Replacements in a Nanobody Against a Methylated-DNA–Protein-Cysteine Methyltransferase

The target is a methylated-DNA–protein-cysteine methyltransferase from Bacteroidota, and the binder is a nanobody. Residues are numbered sequentially along each chain.

Target sequence: MIKTTKIETPLGEMTAAAAADGICLLEFSEGRVLTSDYEELAKLLNTTVKRGSNKHLRTLRKQLKEYFKGKRKEFSLLLVTPGTEFQKEAWNVLMKIPYGSTISYLEQAEAMKNPEAVRAVAQANSSNRIGIVIPCHRVIGSDGSLVGYGGGLKRKKWLIDHEKKYSGKAVDLDLF
Starting nanobody sequence: EVQLVESGGGLVQAGGSLRLSCVASGIIISGIRLAWYRQPPGNERDWVATIRGSKTSYADSVKGRFTVSRDNAKNTLYLQMNSLEPEDTATYYCWDFRTMIWGQGTLVTVSS

Modelled complex:
């Protein structure tokens, strides 16, 4: 059974979900429960969805509070990430990007040993269901442009700047 | 196979200096973006410095004391650390943004 809850953050409300084995959803709310994400997850994990909490969600709530306070740079959470092998590989590379750093979509594709696949990598990043924890906000265009983010570009910039601030980097216009 | 090997760490008194080396094999480091990170005992890994071409940047805590450089002929990244303080005690790692590989690190201990 997937449990769902809402978590308040300085960037607004997020919707979180966890299966028995780990966190499977964390995304910014649009003011409504995202029914299609729940239905997709229930189908992929062959289970049902219900409002509530569990140990995974309580741990996530604590670690997110620490993250937004600048006191946590790495998450220690069990994750459930159903997807294609290409998507899973792309998300695994995201998790290797150090806190306070960014890479380009080309650099991500190169880390996957598939430099031809830049557009496919961007599409895989847009399919990331576990925002912040799987840090797709740390990937930007080669020219320094933010390109896209499921929570919006203002939130993407905020997250990048937040991490730079707490990693001791000077805040400047050069994102590389 | 790509490898990054850090060396040059050791025990040093406050106010002293050390130069760390990161020797790369399996990649050519000329022109690529490389960084130094450090992990203080019991803490998370922190960014120290980045070099890309001739451009360098530094964490506020080390600015003016540390200098990152590279020797393309030796395929080696350096970190010159001057005016060391006890809070500089950490394991220092080099990092390559394209290969996503860390070395094993080199320990620096700064005694008061």
């Amino acid at each position: 059974m997937i449990k769902t809850t809402k978590i308040e953050t300085p960037l607004g409300e997020m919707t979180a979900a966890a299966a028995a084995d780990g966190i499977c959803l964390l995304e910014f709310s649009e003011g409504r429960v995202l029914t299609s994400d729940y239905e997709e997850l229930a189908k992929l994990l062959n289970t049902t969805v219900k409002r509530g909490s569990n140990k995974h969600l309580r741990t996530l709530r604590k670690q997110l509070k620490e993250y937004f306070k600048g006191k946590r740079k790495e998450f220690s959470l069990l994750l459930v990430t159903p997807g294609t092998e290409f998507q899973k590989e792309a998300w695994n590379v995201l998790m290797k990007i150090p806190y306070g750093s960014t890479i380009s979509y080309l650099e991500q594709a190169e880390a996957m040993k598939n430099p031809e696949a830049v557009r496919a990598v961007a599409q895989a990043n847009s399919s990331n269901r576990i925002g912040i924890v799987i840090p797709c906000h740390r990937v930007i265009g080669s020219d320094g442009s933010l390109v896209g983010y499921g929570g919006g570009l203002k939130r993407k910039k905020w997250l990048i700047d937040h991490e730079k601030k707490y990693s001791g980097k000077a805040v400047d216009l050069d994102l590389f | 196979e790509v490898q990054l090997v850090e060396s040059g760490g050791g025990l040093v008194q406050a106010g002293g200096s050390l130069r760390l080396s990161c020797v790369a094999s399996g990649i050519i480091i000329s022109g690529i973006r490389l960084a130094w990170y450090r992990q203080p005992p019991g803490n998370e890994r922190d960014w120290v410095a980045t070099i890309r071409g001739s451009k360098t940047s530094y964490a506020d805590s080390v600015k003016g004391r540390f200098t990152v450089s590279r020797d393309n002929a030796k395929n080696t990244l350096y970190l010159q650390m001057n005016s060391l303080e006890p809070e500089d005690t950490a394991t220092y790692y080099c990092w390559d943004f394209r290969t996503m590989i860390w070395g094993q690190g080199t320990l620096v201990t700064v005694s008061s």

No laboratory affinity measurements support what follows: structures and outcomes alike are computed predictions.

1. The first baseline is the starting nanobody, whose placement on the target is not modelled reliably, so no contact can be assigned to Lys55 in CDR2. Does the Lys55→Arg variant retain less predicted affinity for the target than the baseline? No, it is predicted to hold about the same, and the baseline stays as it is. Arg55 has no reliable placement either, so the contacts explain nothing here. Both side chains are long and positively charged, which may be why little changes.

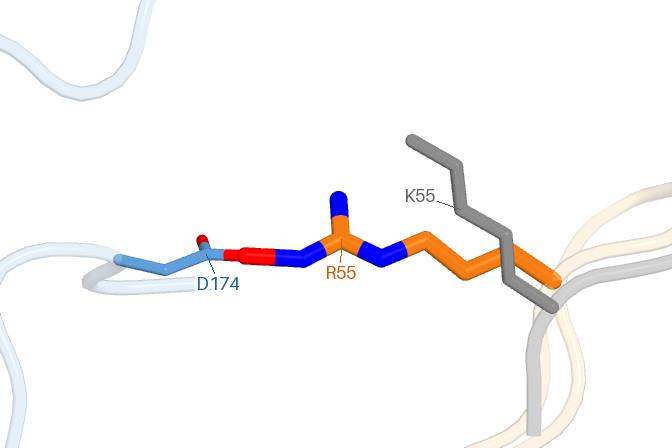
Close-up of Lys55→Arg near the target's Asp174, with the old side chain gray, the new one orange and the target's residue blue. Each close-up shows one of several predicted models, with close polar atoms joined by dashes; only those that persist from model to model count as bonds in the text.

2. Trp95 opens CDR3, and in the same baseline its contacts are equally unknown. How does the Trp95→Asp replacement alter the predicted interaction between the binder and the target? The interaction is predicted to be diminished, and the baseline keeps Trp95. The variant has no reliable pose, so the loss cannot be traced to a particular contact. The replacement does exchange a large aromatic side chain for a small, negatively charged one, and the lost surface for packing may be the cost.

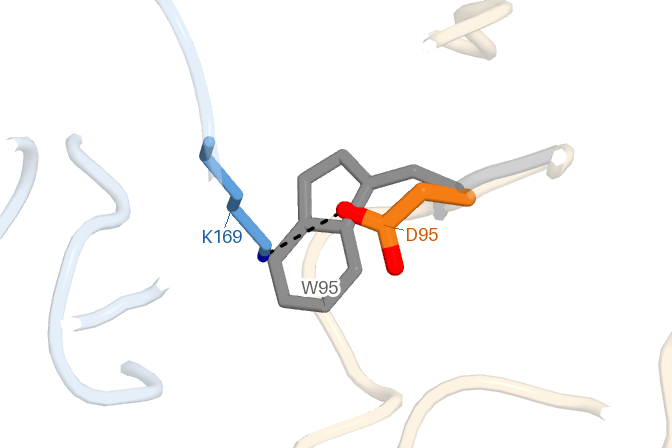
Close-up of Trp95→Asp near the target's Lys169, with the old binder laid onto the new pose.

3. Phe97 lies in the middle of CDR3, again with no contacts that can be trusted in this baseline. Is Phe97→Asn bad news for the predicted binding? Yes, it is: the variant is predicted to bind worse, and Phe97 stays. Asn97 also lacks a reliable placement. Asparagine is smaller and polar where phenylalanine is broad and hydrophobic, so a loss of packing is a reasonable guess, though no contact here confirms it.

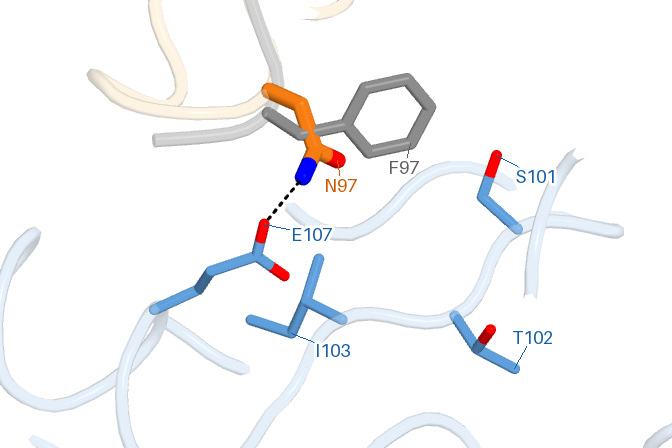
Close-up of Phe97→Asn near the target's Ser101, Thr102, Ile103 and Glu107.

4. Ser57 sits in CDR2, and its surroundings in the baseline are as uncertain as those of the other residues. Does the Ser57→Ala variant bind the target less or more avidly than the baseline, by prediction? Far more avidly. The replacement is carried forward, and this variant becomes the baseline. The model now places the binder with confidence, and Ala57 packs against the target's Phe176, in a loop near the end of the chain. Removing the polar hydroxyl probably suits a neighbor that is aromatic and hydrophobic. Since the old pose is unknown, the contacts before and after cannot be compared.

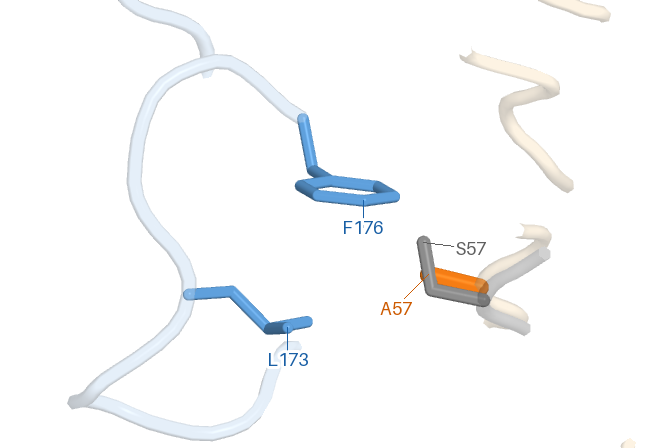
Close-up of Ser57→Ala near the target's Leu173 and Phe176.

5. With a confident pose in hand, Phe97 can be seen packing against Ser101 and Ile103 in a loop of the target. Does the Phe97→Asn variant, now built on Ala57, retain less predicted affinity than the baseline? Yes, it is predicted to retain less, and Phe97 stays. Asn97 gives up that packing for a hydrogen bond to the target's Asp174. The binder's Arg33 moves as well: it leaves the backbones of Thr102 and Leu175 and forms a salt bridge with Asp174. The new polar contacts apparently do not repay the loss of aromatic packing.

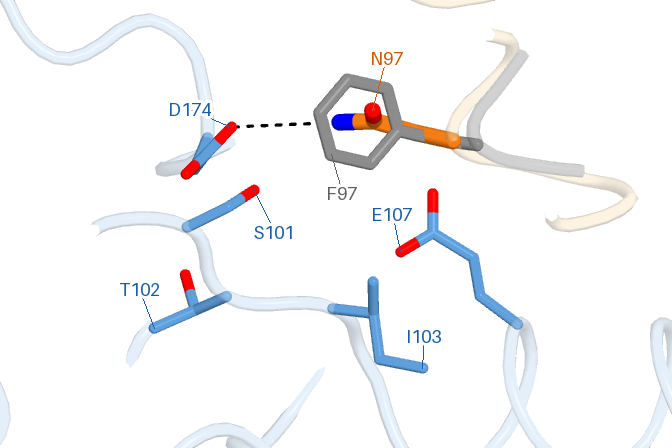
Close-up of Phe97→Asn near the target's Ser101, Thr102, Ile103, Glu107 and Asp174.

6. In the baseline, Lys55 of CDR2 packs against the target's Phe176. How does Lys55→Phe alter the predicted interaction? The interaction is predicted to be diminished, and Lys55 stays. Phe55 makes no lasting contact with the target, so one aromatic ring does not simply stack up with another here. Arg33 gains packing on Phe176, while the binder's Phe97 loses Ile103. The loss of a long, positively charged side chain may be what hurts.

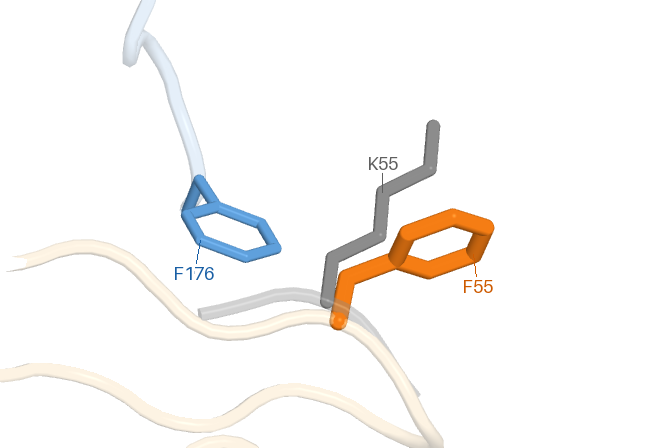
Close-up of Lys55→Phe near the target's Phe176.

7. Arg98, in CDR3, only grazes Glu110 and Ala111 of the target. Is Arg98→Lys bad news for the predicted binding? No, it is good news: the variant is predicted to bind better, and Lys98 is carried forward into a new baseline. Yet Lys98 makes only a glancing contact with Ala111, no more than arginine had. The positive charge is kept, but the contacts do not explain why lysine should be preferred.

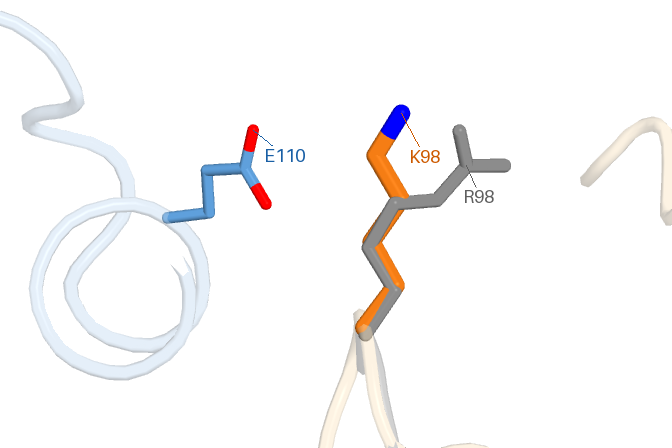
Close-up of Arg98→Lys near the target's Glu110.

8. Two residues change together. Lys55 packs against Phe176, and Met100, in CDR3, packs against Lys96, Ile97 and Ala111 of the target. Does the Lys55→Val + Met100→Leu variant bind less or more avidly than the baseline, by prediction? Far less avidly, and the baseline is unchanged. Val55 still packs on Phe176, and Leu100 keeps Lys96 and Ala111 but exchanges Ile97 for Ile103. The binder's Arg52 also loses its packing on Leu175. Val55 lacks lysine's charge and length, which may contribute, but the pair cannot be separated.

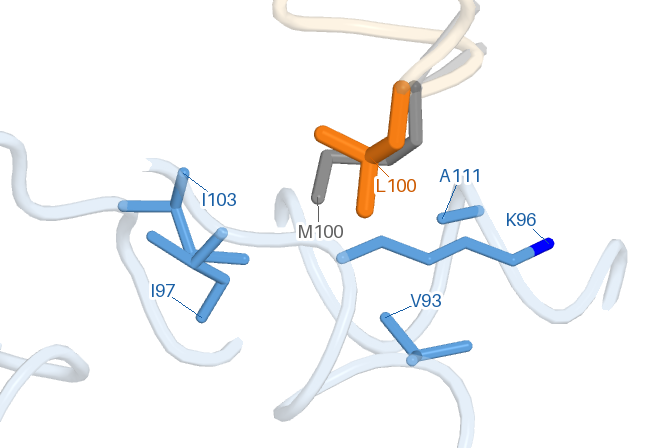
Close-up of Met100→Leu near the target's Val93, Lys96, Ile97, Ile103 and Ala111.

9. Met100 is still in place, packed against Lys96, Ile97 and Ala111. Does the Met100→Pro variant retain less predicted affinity than the baseline? Yes, it is predicted to retain far less, and Met100 stays. The confident pose disappears, so no new contacts can be read. Proline is smaller and more rigid than methionine's long, flexible hydrophobic chain, and it probably cannot fill the same space.

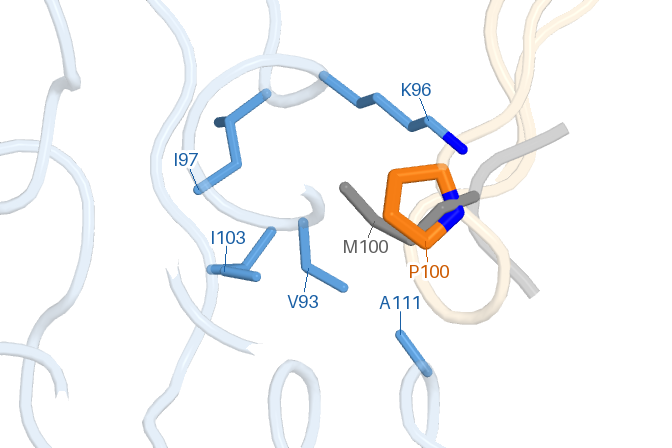
Close-up of Met100→Pro near the target's Val93, Lys96, Ile97, Ile103 and Ala111.

10. Arg52, in CDR2, packs against the target's Leu175 and Phe176. How does Arg52→Lys alter the predicted interaction? It is predicted to leave the interaction about unaltered, and the baseline keeps Arg52. Lys52 still packs on Phe176 and hydrogen-bonds to the backbone of Leu175, while the binder's Arg33 gains packing on Phe176. Both residues are long and positively charged, which probably makes them near equivalents here.

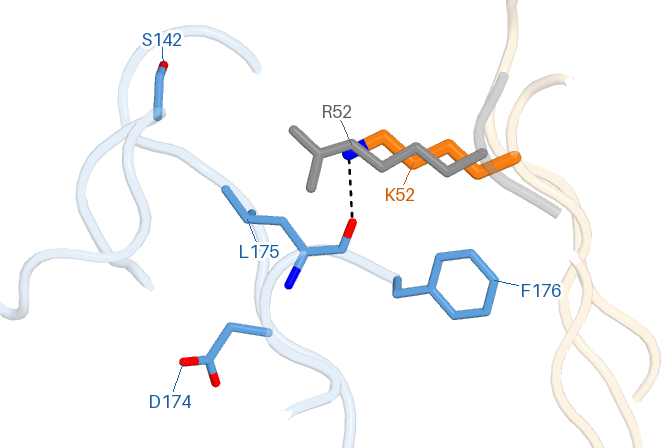
Close-up of Arg52→Lys near the target's Ser142, Asp174, Leu175 and Phe176.

11. Arg33, in CDR1, does several jobs: it forms a salt bridge with Glu107 on a target helix, hydrogen-bonds to the backbones of Thr102 and Leu175, and packs on Leu175. Is Arg33→Tyr bad news for the predicted binding? Yes, very bad: the variant is predicted to bind far worse, and Arg33 stays. Tyr33 keeps only the hydrogen bond to the backbone of Thr102. The binder's Arg52 takes over the salt bridge with Glu107, but Met100 loses Ile97. Tyrosine is neutral, so it cannot replace arginine's charge, and Arg52 does not seem to make up the difference.

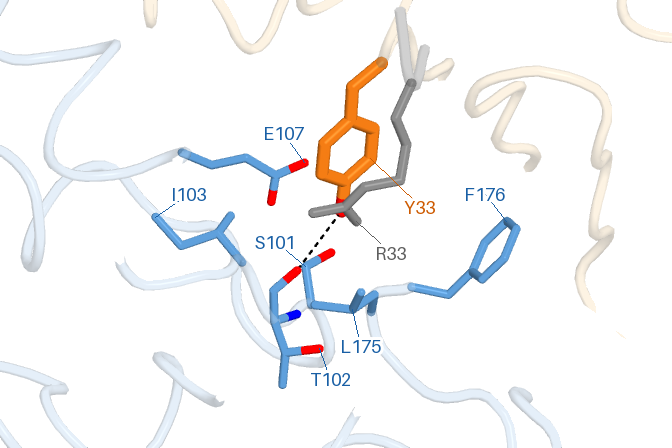
Close-up of Arg33→Tyr near the target's Ser101, Thr102, Ile103, Glu107, Leu175 and Phe176.

12. The same Arg33, with the same contacts to Glu107, Thr102 and Leu175, can be exchanged for something smaller. Does the Arg33→Asn variant bind less or more avidly than the baseline, by prediction? Far less avidly, and Arg33 stays. Asn33 merely brushes Glu107, and the other contacts are gone. Arg52 again forms a salt bridge with Glu107, again without rescuing the variant. Asparagine is both short and uncharged, so it probably can neither reach nor pair as arginine does.

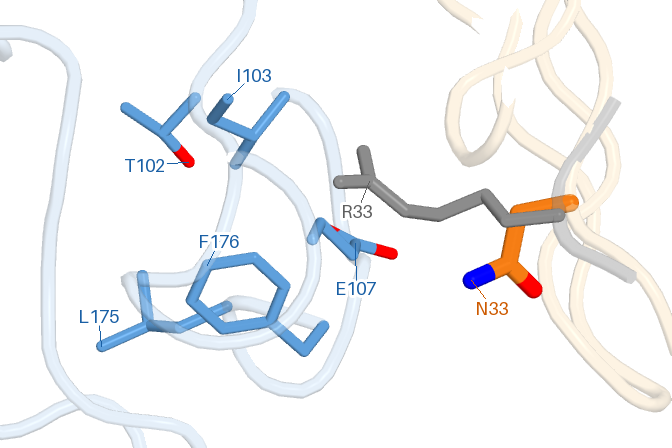
Close-up of Arg33→Asn near the target's Thr102, Ile103, Glu107, Leu175 and Phe176.

13. Two lightly engaged residues change together: Tyr58, in CDR2, skims the target's Gly168, and Lys98, in CDR3, skims Ala111. Does the Tyr58→Glu + Lys98→Ile variant retain less predicted affinity than the baseline? Yes, it is predicted to retain far less, and neither replacement is kept. Glu58 still only skims Gly168, and Ile98 lightly touches Glu110 and Ala111. Elsewhere, Met100 loses Ile97. Ile98 puts an uncharged side chain beside an acidic residue where lysine was positive, which may matter, but the share of each replacement is unknown.

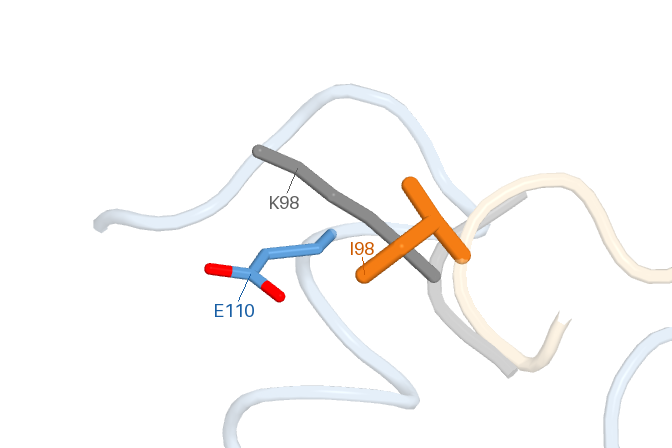
Close-up of Lys98→Ile near the target's Glu110.

14. Two of the main packing residues of CDR3 change together: Phe97, which packs on Ser101 and Ile103, and Met100, which packs on Lys96, Ile97 and Ala111. How does Phe97→Trp + Met100→Gly alter the predicted interaction? It is predicted to be greatly diminished, and the baseline is unchanged. Neither new residue has a reliable placement. Glycine has no side chain to fill methionine's place, a likely part of the loss, but whether tryptophan alone would be tolerated remains open.

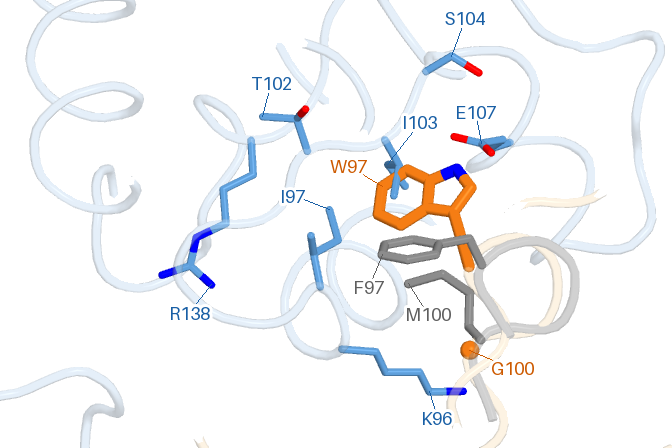
Close-up of Phe97→Trp + Met100→Gly, with the variant laid onto the earlier design's pose, near the target's Lys96, Ile97, Thr102, Ile103, Ser104, Glu107 and Arg138.

15. Lys55 packs on Phe176, while Thr99, in CDR3, has no lasting contact with the target. Is Lys55→Arg + Thr99→Asn bad news for the predicted binding? No, it is good news: the variant is predicted to bind better, and both replacements are carried forward. Arg55 packs on Phe176 as lysine did, and Asn99 lightly touches the target's Lys113. These small changes do not clearly explain the gain. Lys55→Arg made little difference in the starting nanobody, but that background had no confident pose, so neither replacement can claim the credit.

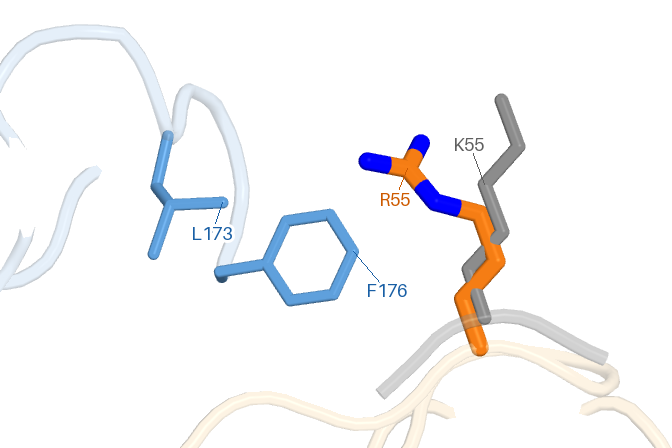
Close-up of Lys55→Arg near the target's Leu173 and Phe176.

The best design overall carries Ser57→Ala, Arg98→Lys, Lys55→Arg and Thr99→Asn, and is predicted to bind far better than the starting nanobody.

Final nanobody sequence: EVQLVESGGGLVQAGGSLRLSCVASGIIISGIRLAWYRQPPGNERDWVATIRGSRTAYADSVKGRFTVSRDNAKNTLYLQMNSLEPEDTATYYCWDFKNMIWGQGTLVTVSS

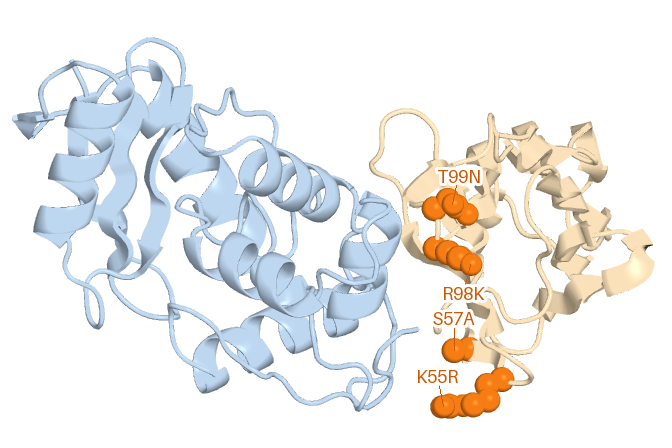
The whole final complex, with the target pale blue, the binder pale orange and the side chains that differ from the start shown as orange spheres.

What does this target want from a binder? The predictions favor a positive, long side chain at position 33, where arginine reaches Glu107, Thr102 and Leu175; neutral tyrosine and asparagine both fare far worse. They favor hydrophobic bulk in CDR3: phenylalanine at 97 against Ser101 and Ile103, and methionine at 100 against Lys96 and Ile97. Asparagine at 97 and proline at 100 are best avoided; leucine or glycine at 100 and tryptophan at 97 appear only in losing pairs, so their separate costs are uncertain. Trp95 packs on Lys96 and Pro98 in the final model, and aspartate there is disfavored.

Around the target's Phe176, the predictions favor small, nonpolar alanine at 57 and a long, positive side chain at 55 and 52. At 52, lysine and arginine look interchangeable. At 55, phenylalanine is disfavored, and valine is suspect but tested only in a pair. Lysine is preferred to arginine at 98, for reasons the contacts do not show, while the benefit of asparagine at 99 is not isolated. The framework also contributes, with Asp46 forming a salt bridge with the target's Lys73 and Tyr37 and Trp102 packing on its Pro98, but none of these three was varied, so keeping them is the cautious choice.